Minibinder design against a YacP-like NYN domain protein

Target, from a Chlamydiota bacterium: MHYLIDGYNLLFRIPSEQKLSLKKRREALIEFLGDELRGIKGTLSIIFDSSEQIRDFPQVALSKNLEVIYAPKGRTADEYIIEMVEVSKNPKVLTVVSSDNGLSGQCRHLGAQTQSIEEFLAFAEKKQGRSTSSKPNYRETSSHIERLRKIFEEKLEKE

Starting binder, 64 residues: NALAQAQARHLIYELRRMMKRGDGSVEQYRRALALMERVRPLIDEPDPELDEAIRETKEYLRAQ

This is the structural model for those sequences.
């Protein structure tokens, strides 16, 4: 399974201090997710737009096992994700992670699987060996975002 | 190694996109060749399909 995470869609769902630059918020998120997503089997890619990208091909880095992808110059993260799904030989092994219904709908039409940000984070927390006494419910999804927010803010304050 | 695998995967996606959406121009083939030559050293195992694509693209460009 290959997870394609819409980077800014995730980032903007985590409230933060207005004083921090977008670059600093992105770098903190990448580090945090590199640590938090270690328990997930498969390939994990988070995709961002890059205003600093000068190349006509994607730029790739790693944070632990998390692939960090900057879209080629002139391409948005959404366009890059849709195009990856479109040219995949087996789109059923791709899971697009975004809460943008337009992006998710297009990717499902092309044959990929989709998860909202909230669904993905709940899935990731379960893989870390959280309690198994609970069944999924809607309030747990909201709780995952709030816990993430607190952890993320603590990392930023320490910087 | 893990970084090389990730780089190769995403460059191959970009190559597939270029071939699907291409206009068939000489410039597009030059870009595709440059990308294929970036990918090839990232793949340690034999890849005759990629090697053939590189050879064919070079021959086409020489004729232009």
């Amino acid at each position: 399974m290959h997870y394609l995470i819409d980077g800014y869609n995730l980032l903007f769902r985590i409230p933060s201090e207005q004083k921090l630059s977008l670059k600093k918020r992105r770098e903190a998120l990448i580090e945090f997710l590199g640590d938090e997503l270690r328990g997930i089997k498969g390939t994990l890619s988070i995709i961002f737009d890059s205003s600093e990208q000068i190349r006509d091909f994607p730029q790739v880095a790693l944070s632990k096992n998390l692939e960090v992808i900057y879209a080629p110059k002139g391409r948005t993260a959404d366009e890059y994700i849709i195009e990856m799904v479109e040219v995949s030989k087996n789109p059923k092994v791709l899971t697009v992670v975004s809460s943008d219904n337009g992006l998710s709908g297009q990717c499902r039409h092309l044959g990929a699987q989709t998860q909202s940000i909230e669904e993905f984070l709940a899935f990731a927390e379960k893989k870390q060996g959280r309690s198994t006494s609970s069944k999924p419910n809607y309030r747990e999804t909201s709780s995952h975002i709030e816990r993430l927010r607190k952890i993320f803010e603590e990392k930023l304050e320490k910087e | 190694n893990a970084l090389a695998q990730a780089q190769a995967r995403h460059l191959i996606y970009e190559l597939r996109r270029m071939m699907k959406r291409g206009d068939g121009s000489v410039e597009q083939y030059r870009r595709a060749l440059a990308l294929m030559e970036r990918v090839r050293p990232l793949i340690d195992e034999p890849d005759p399909e990629l090697d053939e694509a590189i050879r064919e693209t070079k021959e086409y460009l020489r004729a232009q």

The binder's first helix lies across target strand residues V60, L62, E67 and I69, loop residues P58 and R75, and a helix bearing Y80, E83, M84, E86 and V87. Its second helix meets target loop residue F57. Nothing here is measured: all structures and effects on binding are model predictions. Each step makes replacements in the parent, the best binder so far.

Step 1. A2→V, R17→E and K20→L. Judged against the parent, the variant's predicted hold is far looser, and the model cannot place it reliably. In the parent, binder R17 and K20 form salt bridges with target E83 and E86, while A2 only grazes target L62. Reversing one positive charge and removing another beside this acidic patch is a plausible cause.

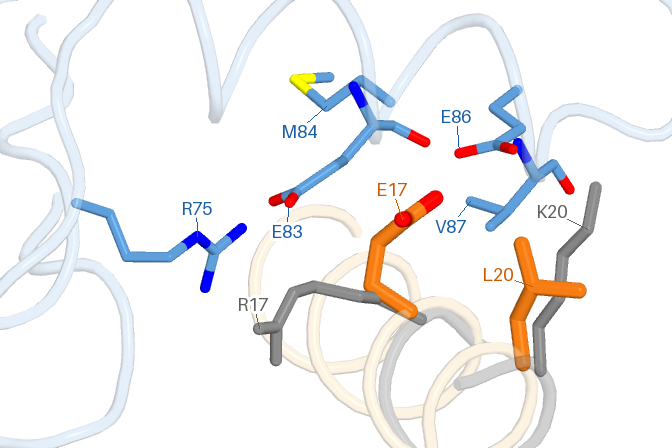
R17→E and K20→L near target R75, E83, M84, E86 and V87, with the variant laid onto the parent's pose (old side chains gray, new ones orange, target residues blue). Throughout, dashed lines are the polar contacts of just the one model drawn; the description keeps to bonds found in a majority of the models.

Step 2. R31→K and L35→H. By the model's reckoning, this is a stronger binder, and it becomes the parent. R31 hardly reaches target D56, whereas K31 forms a salt bridge with it and rests against target F57. H35 gives up the leucine's contact with F57. The pose shifts, bringing binder E14 and M18 against F57 and H10 against target P58, while R38 leaves F57 and R17 loses its bridge to target E83. The new charge pair and the reseating may both help.

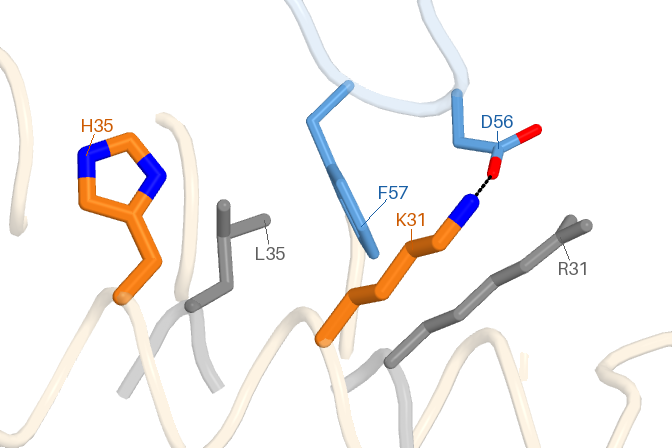
R31→K and L35→H beside target D56 and F57, with the old binder laid onto the new pose.

Step 3. L3→F, R9→Q and E14→L. Predicted binding is greatly reduced, with no trustworthy pose. The parent's L3 nestles against target V60, A61 and L62, where a ring may fit poorly. Its R9 and E14 pair with target E67 and R75, salt bridges that neutral side chains cannot make. Any of these changes could be responsible.

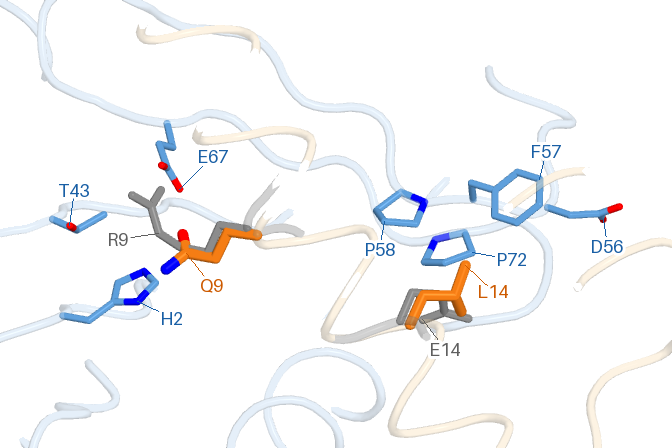
E14→L and R9→Q with target H2, T43, D56, F57, P58, E67 and P72.

Step 4. A32→L, P48→E and A53→D. The modelled hold is far looser than the parent's. L32 touches target F57 as the alanine does, and binder positions 48 and 53 stay clear of the target. Binder M18 loses F57, and E49 takes over from E52 in pairing with target K89. These changes do little to explain so large a drop.

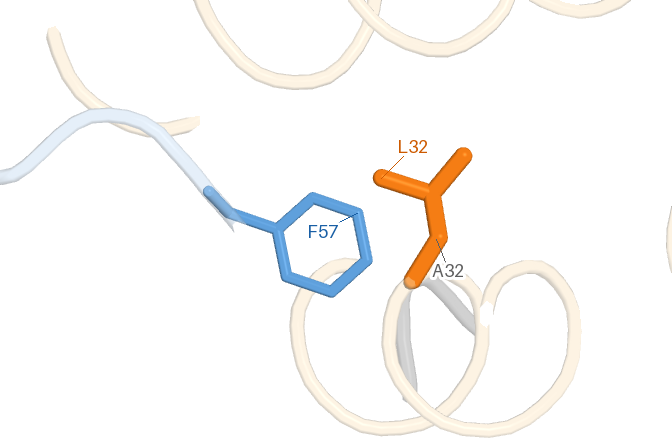
A32→L beside target F57.

Step 5. A2→P, R21→K, A32→L and L42→Q. The model rates this about as good as the parent, which stays. K21 gives up the arginine's salt bridges to target E83 and E86, suggesting they are dispensable. L32 again meets target F57, P2 still just brushes target L62, and position 42 remains off the interface. Since L32 is tolerated here, suspicion for step 4 shifts toward its companions.

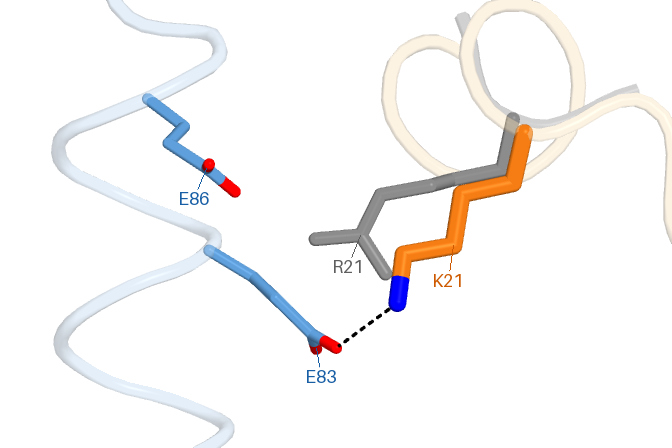
R21→K near target E83 and E86.

Step 6. A6→S, R9→L, M18→R and R21→K. Binding is predicted to fall sharply. S6 gains a hydrogen bond to target E67, R18 gains one to the backbone of target D56, and K21 keeps a bridge to target E86. L9, however, loses the arginine's salt bridge to E67 and its contact with target T43, and binder K31 leaves target F57. The lost pairing with E67 is a reasonable suspect.

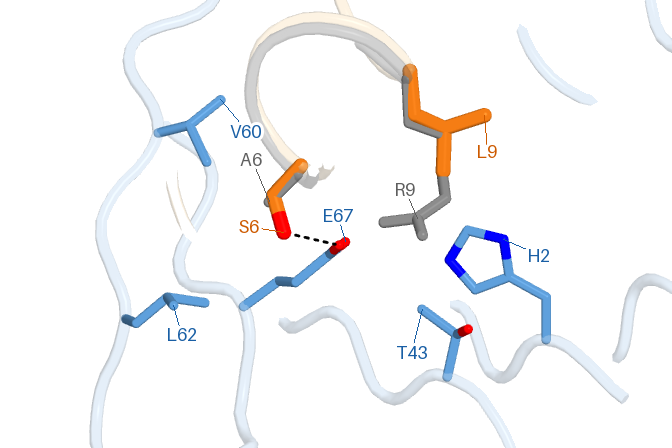
A6→S and R9→L with target H2, T43, V60, L62 and E67.

Step 7. E14→D and A32→L. Against the parent, the computed hold is much looser. Aspartate is one carbon shorter than glutamate, and D14 keeps target P58 but reaches neither F57 nor R75. L32 touches F57, while binder L11 and M18 lose it. Charge alone seems insufficient at position 14.

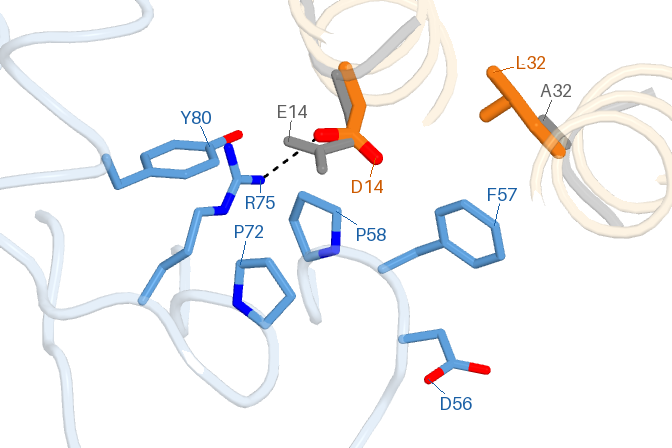
E14→D and A32→L with target D56, F57, P58, P72, R75 and Y80.

Step 8. A6→Y, R17→N and E49→I. The model makes this a far weaker binder and finds no dependable placement. The parent's small A6 sits against target E67, R17 lies along target R75 and E83, and E49 skims target K89. Crowding by tyrosine or loss of the long arginine could explain the result.

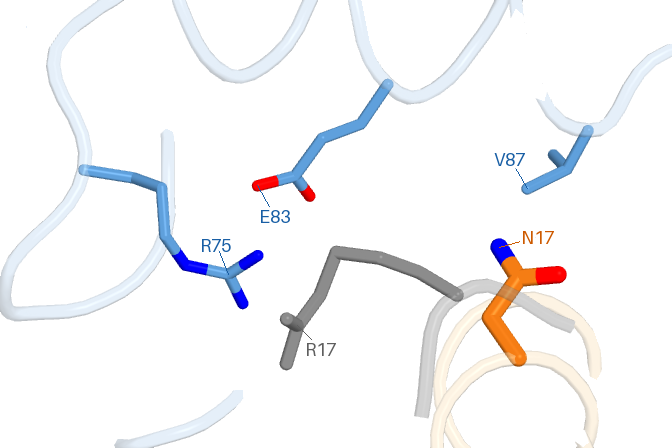
R17→N near target R75, E83 and V87.

Step 9. A2→K and E14→D. Predicted binding is reduced. K2, like the alanine, has only glancing contact, here with target L62 and N65. D14 retains the bridge to target R75 this time but again loses F57, so glutamate's length may matter for packing too. Binder R17 regains its bridge to target E83, while E52 loses its own to target K89.

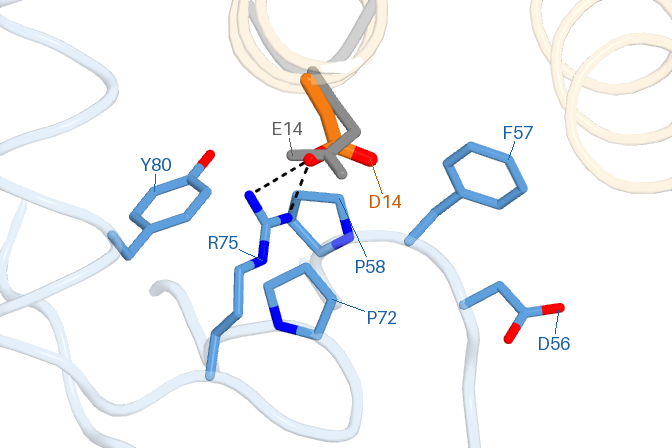
E14→D with target D56, F57, P58, P72, R75 and Y80.

Step 10. L11→V and A32→L. The variant's modelled hold is looser. The shorter V11 no longer reaches target F57, and binder E14 and M18 also lose that ring. L32 keeps contact with it and H35 gains it, which apparently does not make up for the first helix's losses.

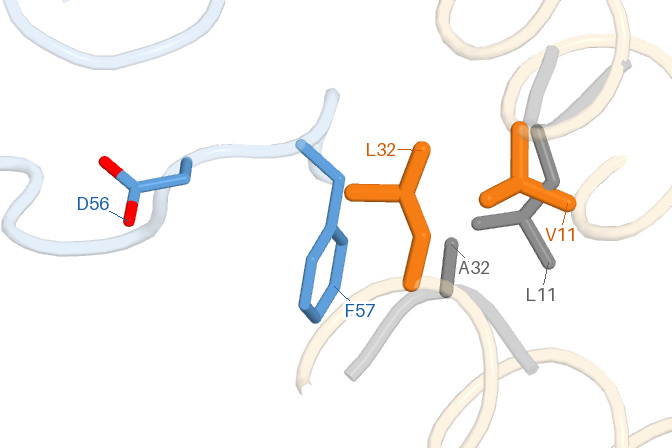
A32→L and L11→V beside target D56 and F57.

Step 11. Q5→V, M36→L and E49→D. By the model's reckoning, this binds more strongly, and it becomes the parent. Where E49 only skims target K89, D49 forms a salt bridge with it. That is the visible gain, although binder positions 5 and 36, both off the interface, could contribute through the fold.

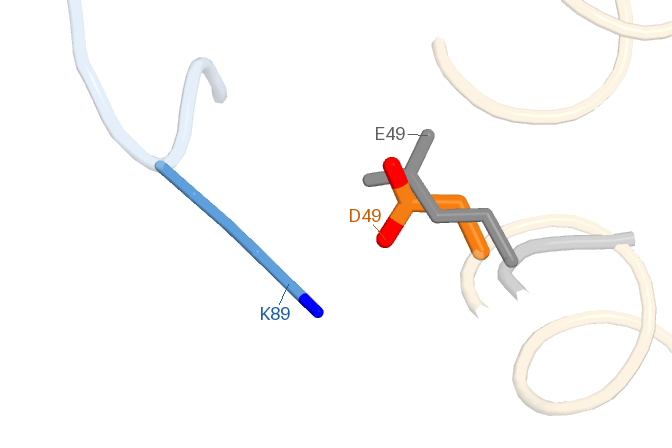
E49→D beside target K89.

Step 12. L15→Q, G24→A, Q28→K and A32→L. Predicted binding improves, and these replacements are carried forward. Q28 lies against target D56, whereas K28 lies against F57, alongside L32 and now H35. A lysine's long carbon stem can cover an aromatic ring. Binder R17 recovers its bridge to target E83, while R21 slips from E83 and L11 from F57. Positions 15 and 24 make no lasting target contact, and no single replacement can be credited.

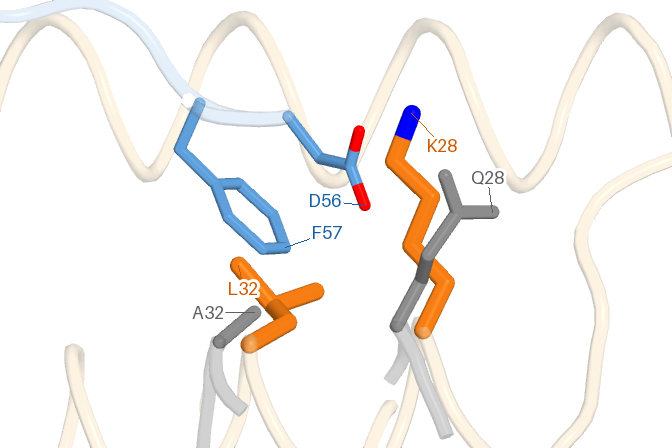
Q28→K and A32→L beside target D56 and F57.

Step 13. H10→N and R17→D. The computed hold is looser than the parent's. N10 keeps the histidine's contacts with target P58, V60 and I69 and its hydrogen bond to Y80, but loses M84 and the hydrogen bond to E67. D17 pairs with target R75, yet it and binder E14 now sit near the like charge of target E83. Both the smaller side chain at 10 and this repulsion may hurt.

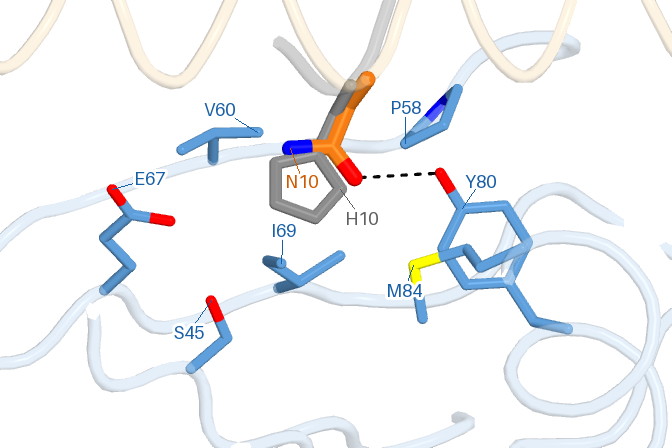
H10→N with target S45, P58, V60, E67, I69, Y80 and M84.

Step 14. A2→K and L11→Y. The model finds this about equal to the parent, which is retained. K2 adds a hydrogen bond to target N65, to no evident benefit. Y11 brushes target F57 and P58, little more than the leucine does. The tolerance of K2 here points toward D14 as the problem in step 9.

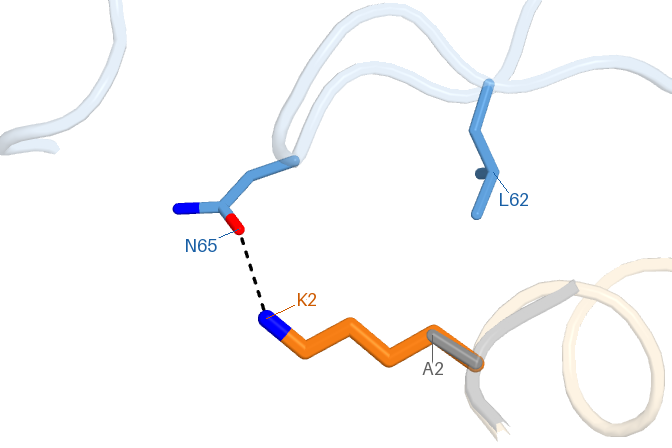
A2→K near target L62 and N65.

Step 15. A6→R and R16→Q. Binding is predicted to drop. R6 touches target L62 as well as E67, but binder R9 loses its bridge to E67, perhaps displaced. Q16 keeps target V87 and sheds the arginine's like-charge contact with target K89. Yet binder D49 and E52 also lose their bridges to K89, which may outweigh that relief.

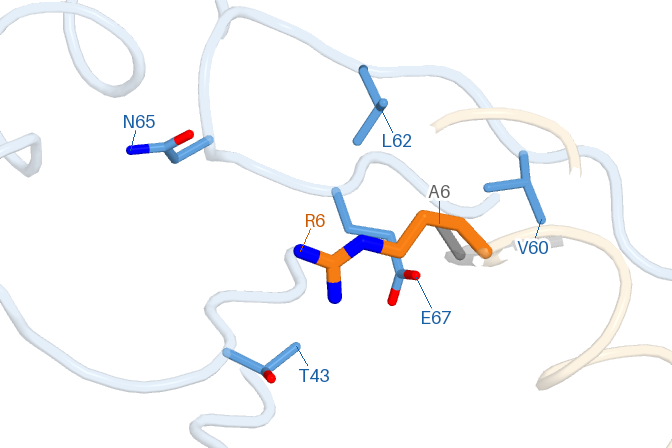
A6→R with target T43, V60, L62, N65 and E67.

Step 16. A6→G, Q7→E, E14→D and L32→K. The predicted hold is far looser. G6 scarcely meets target E67, and glycine tends to destabilize helices. E7 keeps the glutamine's contact with target V60. D14 still pairs with target R75 but loses F57, and K32 only grazes the ring that leucine rests against. Binder K28 also leaves F57, and K31 loses its bridge to target D56, so the grip on this loop appears to erode.

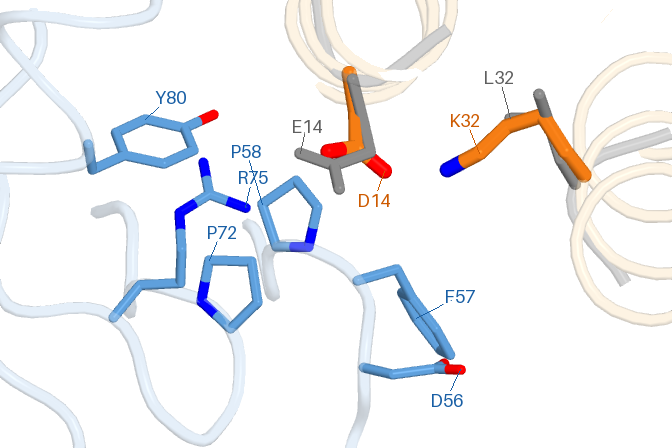
E14→D and L32→K with target D56, F57, P58, P72, R75 and Y80.

The best design overall comes from step 12 and accumulates the replacements of steps 2, 11 and 12. It is predicted to bind far better than the start, with a confidently modelled interface.

Final binder: NALAVAQARHLIYEQRRMMKRGDASVEKYRKLLAHLERVRPLIDEPDPDLDEAIRETKEYLRAQ

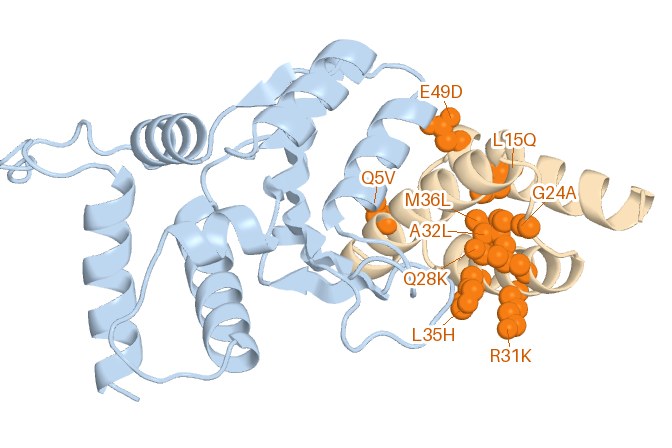
The final complex, with the target pale blue, the binder pale orange and side chains that differ from the start as orange spheres.

The predictions favor keeping the first helix's central contacts, though replacements always come in groups, so individual preferences are inferred. Binder L3 supplies a hydrophobic side chain for target V60, A61 and L62. H10 fits among target P58, V60, I69 and M84 while hydrogen bonding to E67 and Y80. Long, charged side chains suit binder positions 9, 14 and 17: arginine for target E67, glutamate for R75 and F57, and arginine for E83. Alanine suits position 6, where every larger or smaller alternative comes with weaker predicted binding.

Beyond that helix, the predictions favor surrounding target F57 with binder K28, K31, L32 and H35, pairing K31 with target D56, and offering target K89 the acidic D49 and E52. Binder positions 2 and 21 appear more forgiving. The changes to avoid, by the same predictions, are shortening E14 or H10, removing the positive charge at 9 or 17, and trading established salt bridges for extra hydrogen bonds.